Interviewer: The target is an SCP2 domain-containing protein from Actinomadura.

Target sequence: MSAAVSDAHHLTGDLLDRAIVLLEADPQRDRWRSARIGLSETPGPDLLLVVDRGTVRRAGDGQDGADLKQIRIVGTADEWKPILAGLHGGLHRAWRYHLLRFEGDSVALLDLWKTIWRLGDALADAYRRN

Starting minibinder: QKRKERQEAIIKALEDILKKAKAKKDENEDEDFEELEEMFEEVKKAPKDPKLFKKAVAKLFKKLIVYMSDEDFEQFMELFEALKEEEEEAAQ

The predicted pose of the binder on its target:
């Protein structure tokens, strides 16, 4: 397993939509902290997710969830692909080992750790399914 | 009372991680351990003000996260989550 990492985008809107289905099915979603989460595969525009008191959705526009705590998770295609493929153990390890950049207030990031963890699991599950 | 116990558990967990980081000084040459010690002192002084406590913890956590094993990270996060639940209950 040494295939070259492609420059094609891996963190797509379709992937996020499939991950949202999984997140909304999670029985513990009412315990997740509310947040507006940017997912960025550079270069390119952010994908925007809103988690609000158990509801998980794509952001409708730039004002959707604007009053919530905001974080961004940023990487290149080369950095995102192995994480989505499950090679590094999910977003919490990407955070710990600086495999992706986690932007936002430090308290907000700490408050959102469970949301981040579950998001990473859902993305990986969706990615594996293709 | 539960809040105080939970804050003390968090302080102990951070102290243990800081010890791990210091034990590997040769591998962590770029780390400013004097700064980490000062940040840990801020955490120890903050429990009387829950907002200051969380802020101090988050600042130190950001520096210490790279020294945590998977198990350390998971245990720390459970301690922090328990503290947030206590804050929510107290706000009723």
């Amino acid at each position: 397993m040494s295939a070259a990492v492609s420059d094609a985008h891996h963190l797509t809107g379709d992937l996020l939509d499939r991950a949202i289905v999984l997140l909304e099915a999670d029985p513990q979603r009412d315990r997740w902290r509310s947040a507006r989460i940017g997912l960025s595969e550079t270069p390119g525009p952010d994908l925007l997710l809103v988690v609000d008191r158990g509801t998980v959705r794509r952001a409708g526009d730039g004002q959707d969830g604007a009053d919530l705590k905001q974080i961004r998770i940023v990487g290149t295609a080369d950095e995102w692909k192995p994480i989505l493929a499950g090679l590094h153990g999910g977003l919490h390890r990407a955070w710990r080992y600086h495999l992706l950049r986690f932007e936002g207030d430090s308290v907000a990031l700490l408050d959102l750790w469970k949301t981040i963890w579950r998001l990473g699991d859902a993305l990986a599950d969706a990615y594996r399914r293709n | 009372q539960k809040r105080k116990e939970r804050q003390e558990a968090i302080i102990k967990a951070l102290e243990d991680i800081l010890k791990k980081a210091k034990a590997k000084k040769d591998e962590n040459e770029d780390e400013d351990f004097e700064e980490l010690e000062e940040m840990f002192e801020e955490v120890k002084k903050a429990p009387k003000d829950p907002k200051l406590f969380k802020k101090a913890v988050a600042k130190l956590f950001k520096k210490l996260i790279v020294y945590m094993s998977d198990e350390d990270f998971e245990q720390f996060m459970e301690l922090f989550e328990a503290l947030k639940e206590e804050e929510e209950e107290a706000a009723q």

Designer: All the structures and binding outcomes we discuss are computed, not measured.

Interviewer: What's the binding verdict on I65D with M77Y?

Designer: No real change is predicted, so the starting design remains the current lead. In binder helix 3, I65 lies against target W95 and R96, whereas D65 forms a salt bridge with R96. In helix 4, Y77 keeps methionine's contacts with target L110 and W113 but trades W95 for K114. The new interactions may offset the lost packing on W95.

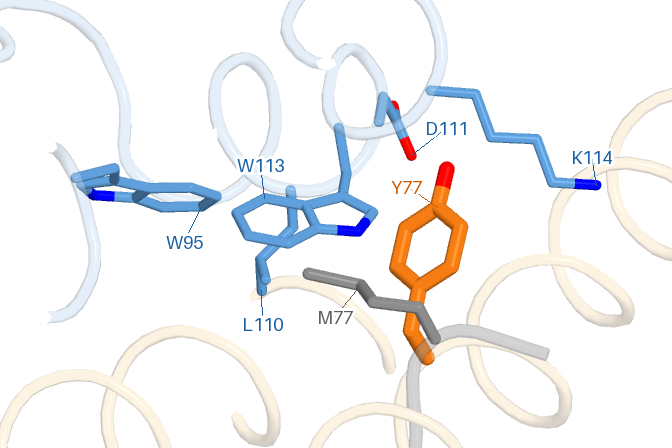
M77Y near target W95, L110, D111, W113 and K114, with the old side chain gray, the new one orange and target residues blue. Only one of the repeated predictions is pictured each time, with dashes for its possible hydrogen bonds; the text goes by what most predictions agree on, which may be fewer bonds.

Interviewer: Is the variant with V66Q, M68E and D70W a poorer binder than the current lead?

Designer: Yes, far poorer by prediction. In the lead, V66 touches target H98, the backbone of loop residue M68 hydrogen-bonds to target R96, and D70 in helix 4 pairs with target R93 and R96. The variant cannot be placed reliably, so its contacts are unknown. Removing the acid from that arginine pair is a plausible cause, though not an isolated one.

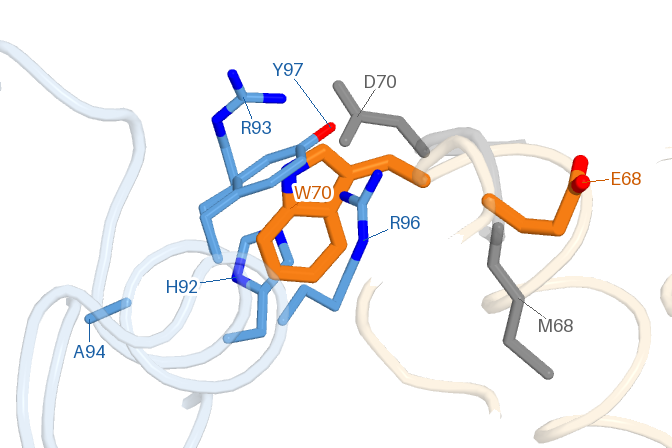
D70W and M68E laid onto the earlier design's pose, near target H92, R93, A94, R96 and Y97.

Interviewer: Is K62I a gain or a loss for binding?

Designer: Seemingly a wash in the prediction, and it is not kept. K62 in helix 3 only grazes target S106, while isoleucine rests against both S106 and W95. Binder M77 loses its own contact with W95, however, so the packing may simply be redistributed.

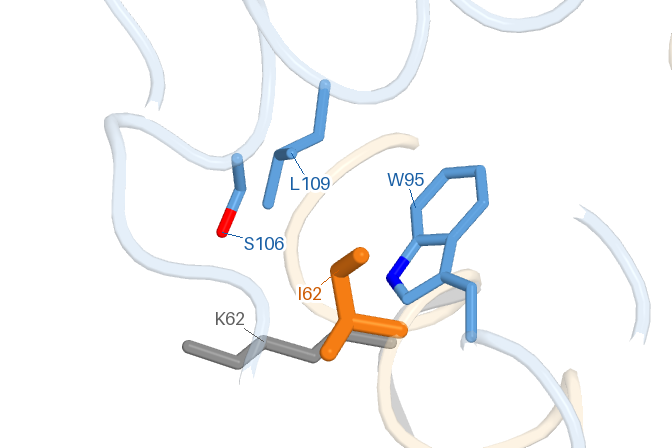
K62I beside target W95, S106 and L109.

Interviewer: How would you classify the effect of V66I, M68I and E81R on affinity?

Designer: Detrimental, as modelled. Besides changing the binder residues at target H98 and R96, this replaces E81 in helix 4, which hydrogen-bonds to target W113. Arginine there could be repelled by nearby target R33, but the variant's position is too uncertain to tell.

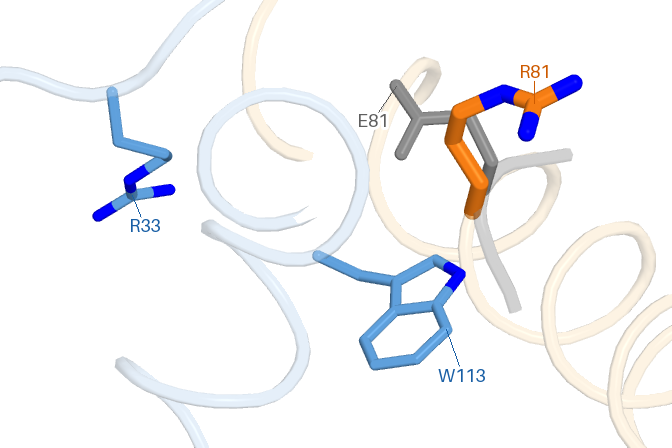
E81R with target R33 and W113.

Interviewer: What's the verdict on A58Q with K84I?

Designer: Unfavorable: weaker predicted binding, again with no dependable pose. A58 in helix 3 sits against target S106 and V107, where glutamine may be too large. K84 in helix 4 touches the like-charged target R33. Isoleucine would remove that repulsion, but any benefit does not show in this pair.

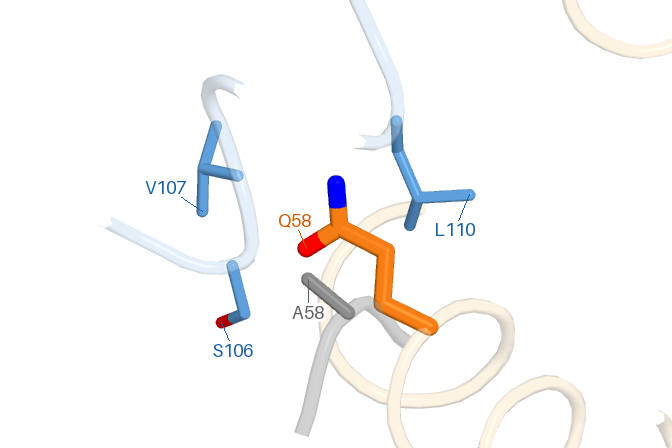
A58Q facing target S106, V107 and L110.

Interviewer: Does K59D with V66E make a poorer binder?

Designer: No, it is predicted to bind better and becomes the current lead. Both lie in helix 3. K59 has no lasting contact, whereas D59 hydrogen-bonds to target S106. E66 preserves valine's packing against target H98 and adds a hydrogen bond to it. Carboxylates are good acceptors for these polar side chains, so either replacement could contribute.

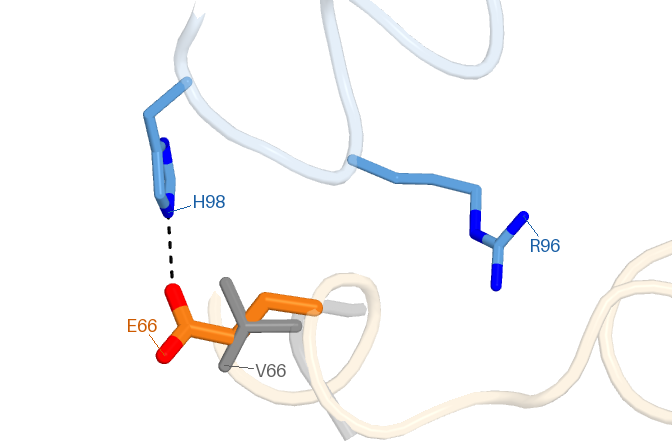
V66E near target R96 and H98.

Interviewer: And E66R with E74M, gain or loss?

Designer: A predicted gain, and both are carried forward. R66 still leans on target H98 but gives up the hydrogen bond, so that bond seems dispensable. In helix 4, E74 touches target W117, and M74 reaches W113 as well. A flexible, nonpolar side chain plausibly suits those tryptophan rings better than an acid.

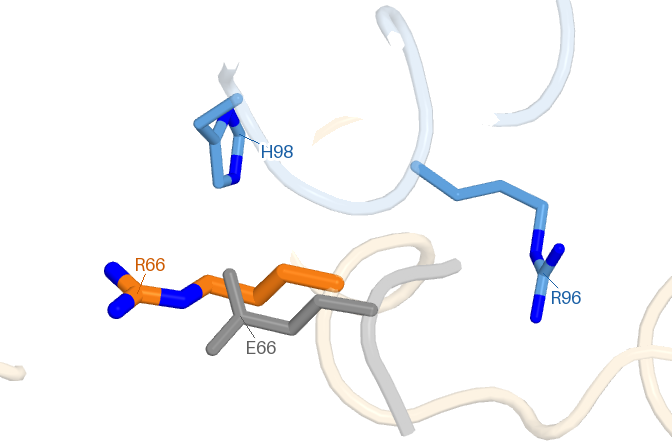
E66R near target R96 and H98.

Interviewer: Are I65K and M77R together enhancing, neutral or detrimental?

Designer: Strongly detrimental to predicted affinity. K65 retains isoleucine's packing on target W95 and R96 and adds a hydrogen bond to the W95 backbone. R77 keeps target W113 but loses L110. The likely costs are a charge in a hydrophobic patch and a lysine beside positive R96, which the new bond apparently cannot repay.

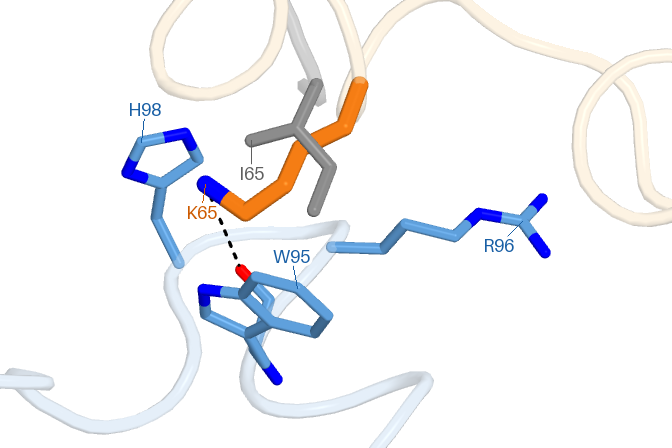
I65K beside target W95, R96 and H98.

Interviewer: What's the verdict on F73Y?

Designer: Weaker binding is predicted, so the current lead stands. In helix 4, F73 contacts target R96 and W113, while tyrosine contacts R96 and H92. Its hydroxyl finds no hydrogen-bond partner on the target, which, with the loss of W113, may explain the decline in this setting.

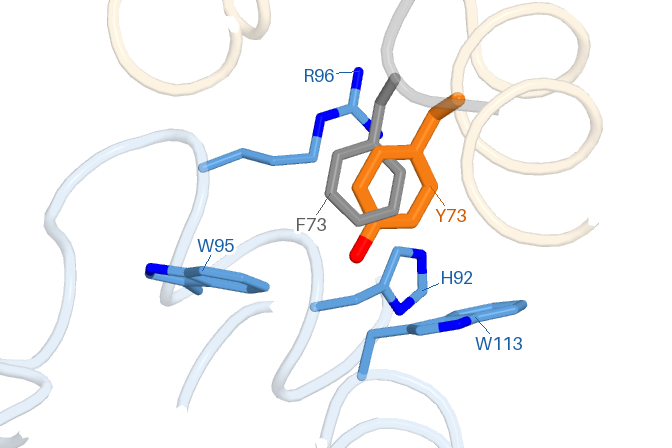
F73Y among target H92, W95, R96 and W113.

Interviewer: Is the F80W variant a poorer binder than the current lead?

Designer: No, it is a better one by prediction, and it takes over. F80 in helix 4 touches target L110. Tryptophan spans L110 and V107 and hydrogen-bonds to target D111. The larger ring and its NH donor seem well matched to a hydrophobic patch bordered by an acid, and this replacement earns the credit alone.

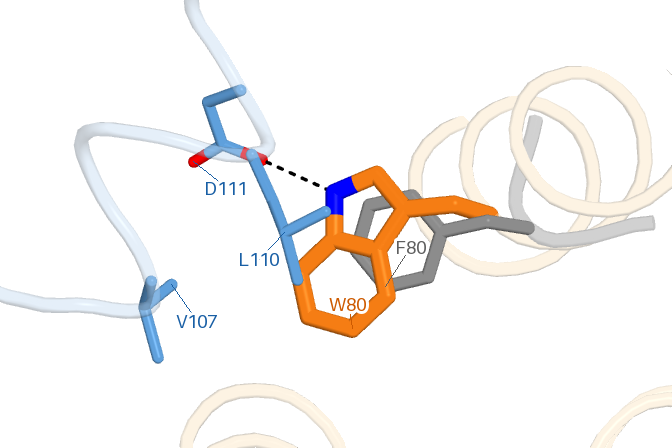
F80W with target V107, L110 and D111.

Interviewer: Do M77W and K84D amount to a gain or a loss?

Designer: A loss, in the model. W77 touches target W113 and K114 but abandons methionine's packing on W95 and L110. D84 attracts target R33, yet now faces the like charge of target D111, which K84 pairs with. Binder E81 and E88 also lose their salt bridges to R33. Reversing the charge appears merely to move the conflict.

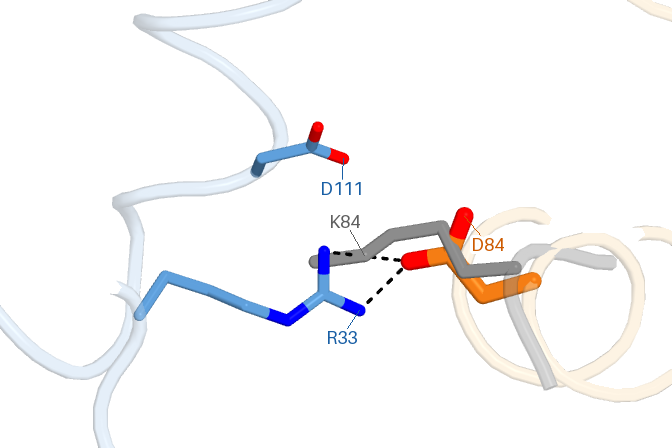
K84D with target R33 and D111.

Interviewer: How do you classify D70Q with E81W?

Designer: Detrimental to computed affinity. D70 forms salt bridges with target R93 and R96, which neutral glutamine only brushes. W81 lies against target R33 and K114, giving up glutamate's salt bridge to R33 and hydrogen bond to W113. These basic parts of the target probably prefer acids, though the two costs cannot be separated.

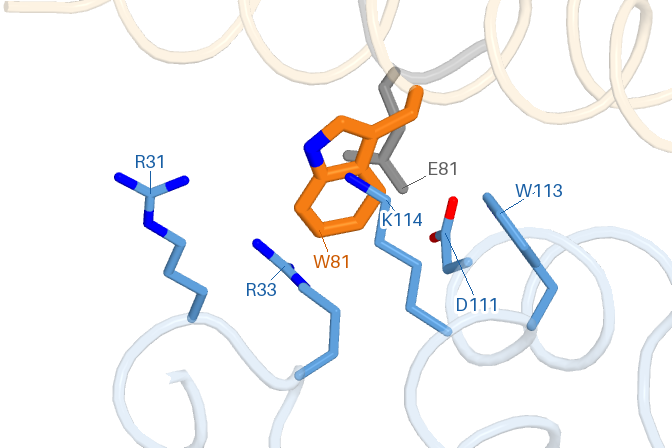
E81W near target R31, R33, D111, W113 and K114.

Interviewer: What's the verdict on I65A, F73Y and K84T?

Designer: Favorable: stronger predicted binding, and this is the new current lead. A65 keeps target R96 but releases W95. Y73 exchanges target W113 for H92 and W117 while holding R96. T84 touches target R33 without repelling it, at the price of the D111 salt bridge. Since F73Y alone is unfavorable in an earlier lead, context seems to matter. Perhaps the smaller A65 makes room, but no variant isolates that.

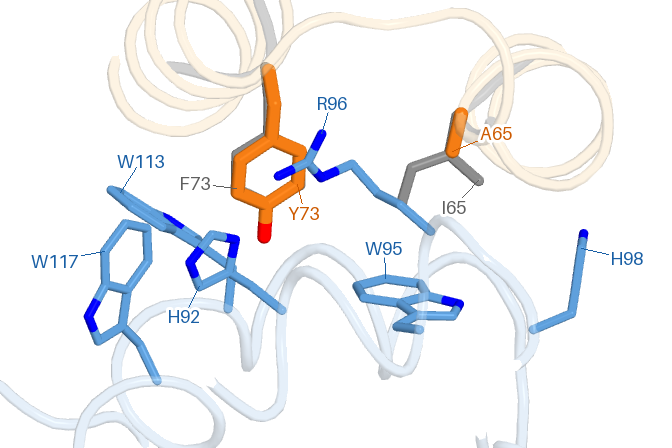
F73Y and I65A among target H92, W95, R96, H98, W113 and W117.

Interviewer: Is the variant with F61M and E87V a poorer binder?

Designer: No, it is expected to bind better, and both replacements stay. In helix 3, M61 keeps phenylalanine's contact with target L110 but not W95. Binder A65 and Y73 now meet W95, and K62 gains a backbone hydrogen bond to target H98, so the slimmer side chain may let its neighbors settle. Position 87 in helix 4 makes no sustained contact either way, leaving its role unexplained.

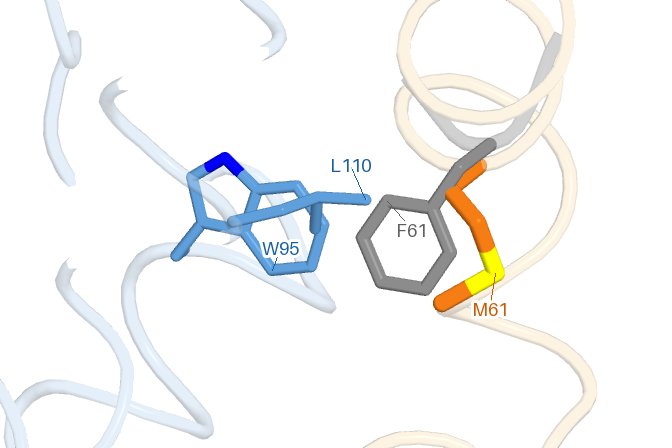
F61M beside target W95 and L110.

Interviewer: Is A58S a gain or a loss?

Designer: Neither, by prediction, so alanine stays. Serine keeps the packing on target S106, V107 and L110 and adds a hydrogen bond to S106. It seems small enough to fit, but its bond may only repay the cost of taking a hydroxyl out of water.

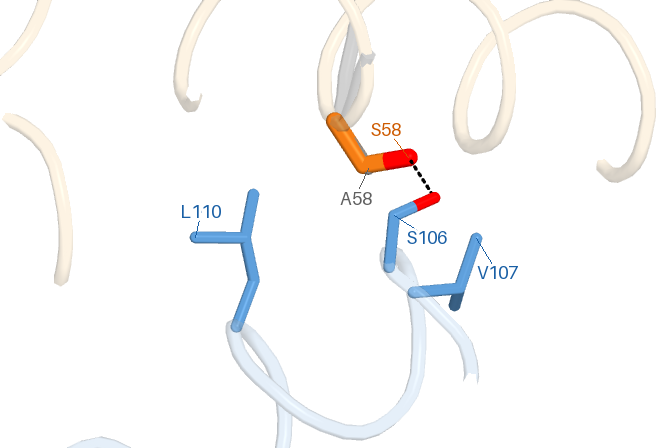
A58S facing target S106, V107 and L110.

Interviewer: How would you classify A58Q with M77L?

Designer: Strongly detrimental, as predicted. Q58 keeps alanine's contacts and hydrogen-bonds to the backbone of target S106, but binder K55 and D59 lose their bonds to S106, and K55 leaves target V107. That suggests crowding. Meanwhile L77 holds target W113 without reaching L110 as methionine does, so both replacements may hurt.

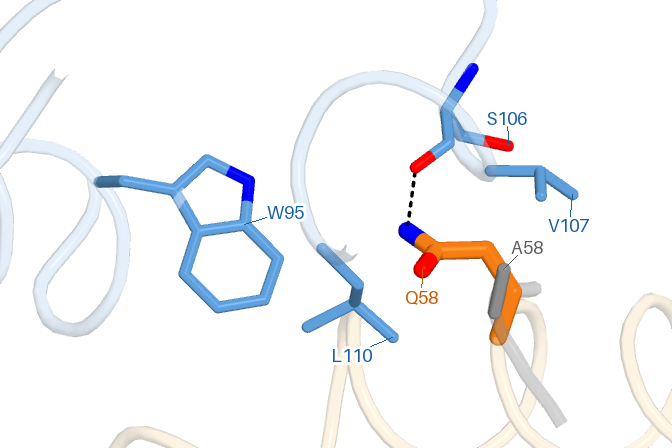
A58Q near target W95, S106, V107 and L110.

Interviewer: What's the verdict on K62S with E78L?

Designer: Indifferent: predicted binding is about the same, and neither is kept. S62 retains the hydrogen bond to target H98, which runs through the backbone and so need not depend on lysine. In helix 4, E78 only skims target W113 and K114, and leucine makes no persistent contact. Neither side chain seems to carry much here.

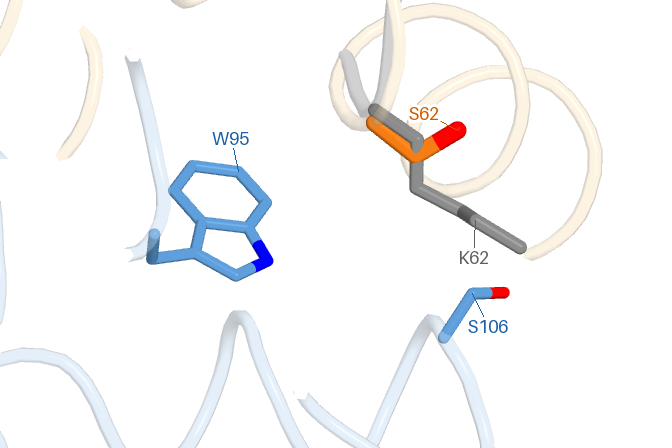
K62S near target W95 and S106.

Interviewer: Which design comes out best overall?

Designer: The one completed by F61M and E87V, which also carries K59D, I65A, V66R, F73Y, E74M, F80W and K84T. It is predicted to bind far better than the start, with a confidently modelled interface.

Final sequence: QKRKERQEAIIKALEDILKKAKAKKDENEDEDFEELEEMFEEVKKAPKDPKLFKKAVADLMKKLARYMSDEDYMQFMELWEALTEEVEEAAQ

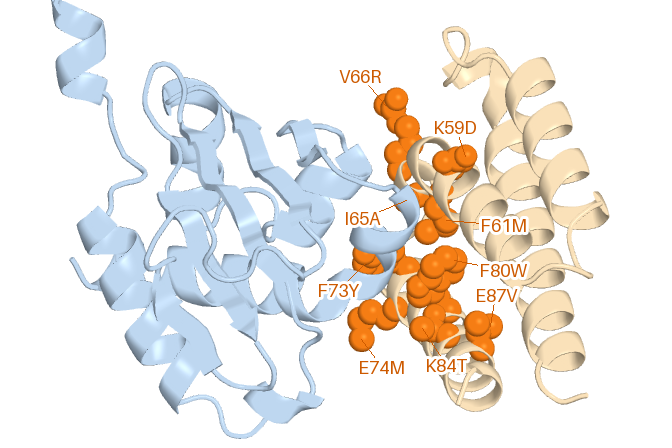
The whole final complex, with the target pale blue, the binder pale orange and side chains that differ from the start as orange spheres.

Interviewer: What does this target want from a binder?

Designer: The predictions favor a nonpolar center on helices 3 and 4. Binder M61, M77 and W80 cover target L110, with W80 also bonding to D111. A65, Y73, M74 and M77 share the target's W95, W113 and W117, although Y73 is favored only in combination. Position 58 suits a small residue, alanine or serine, against target S106 and V107.

Around that center, they favor complementary polar groups: binder D70 for target R93 and R96, E81 and E88 for R33, K54 for D111, and K55 and D59 for S106. The loop backbone at binder M68 and S69 holds target R96, and neutral threonine works at 84, between opposite target charges.

They argue against removing the acids at 70 and 81, glutamine at 58, and positive charges at 65 and 77 together. No variant replacing M77 improves predicted binding. These cautions all come from combined replacements, so the blame on any one position remains an inference.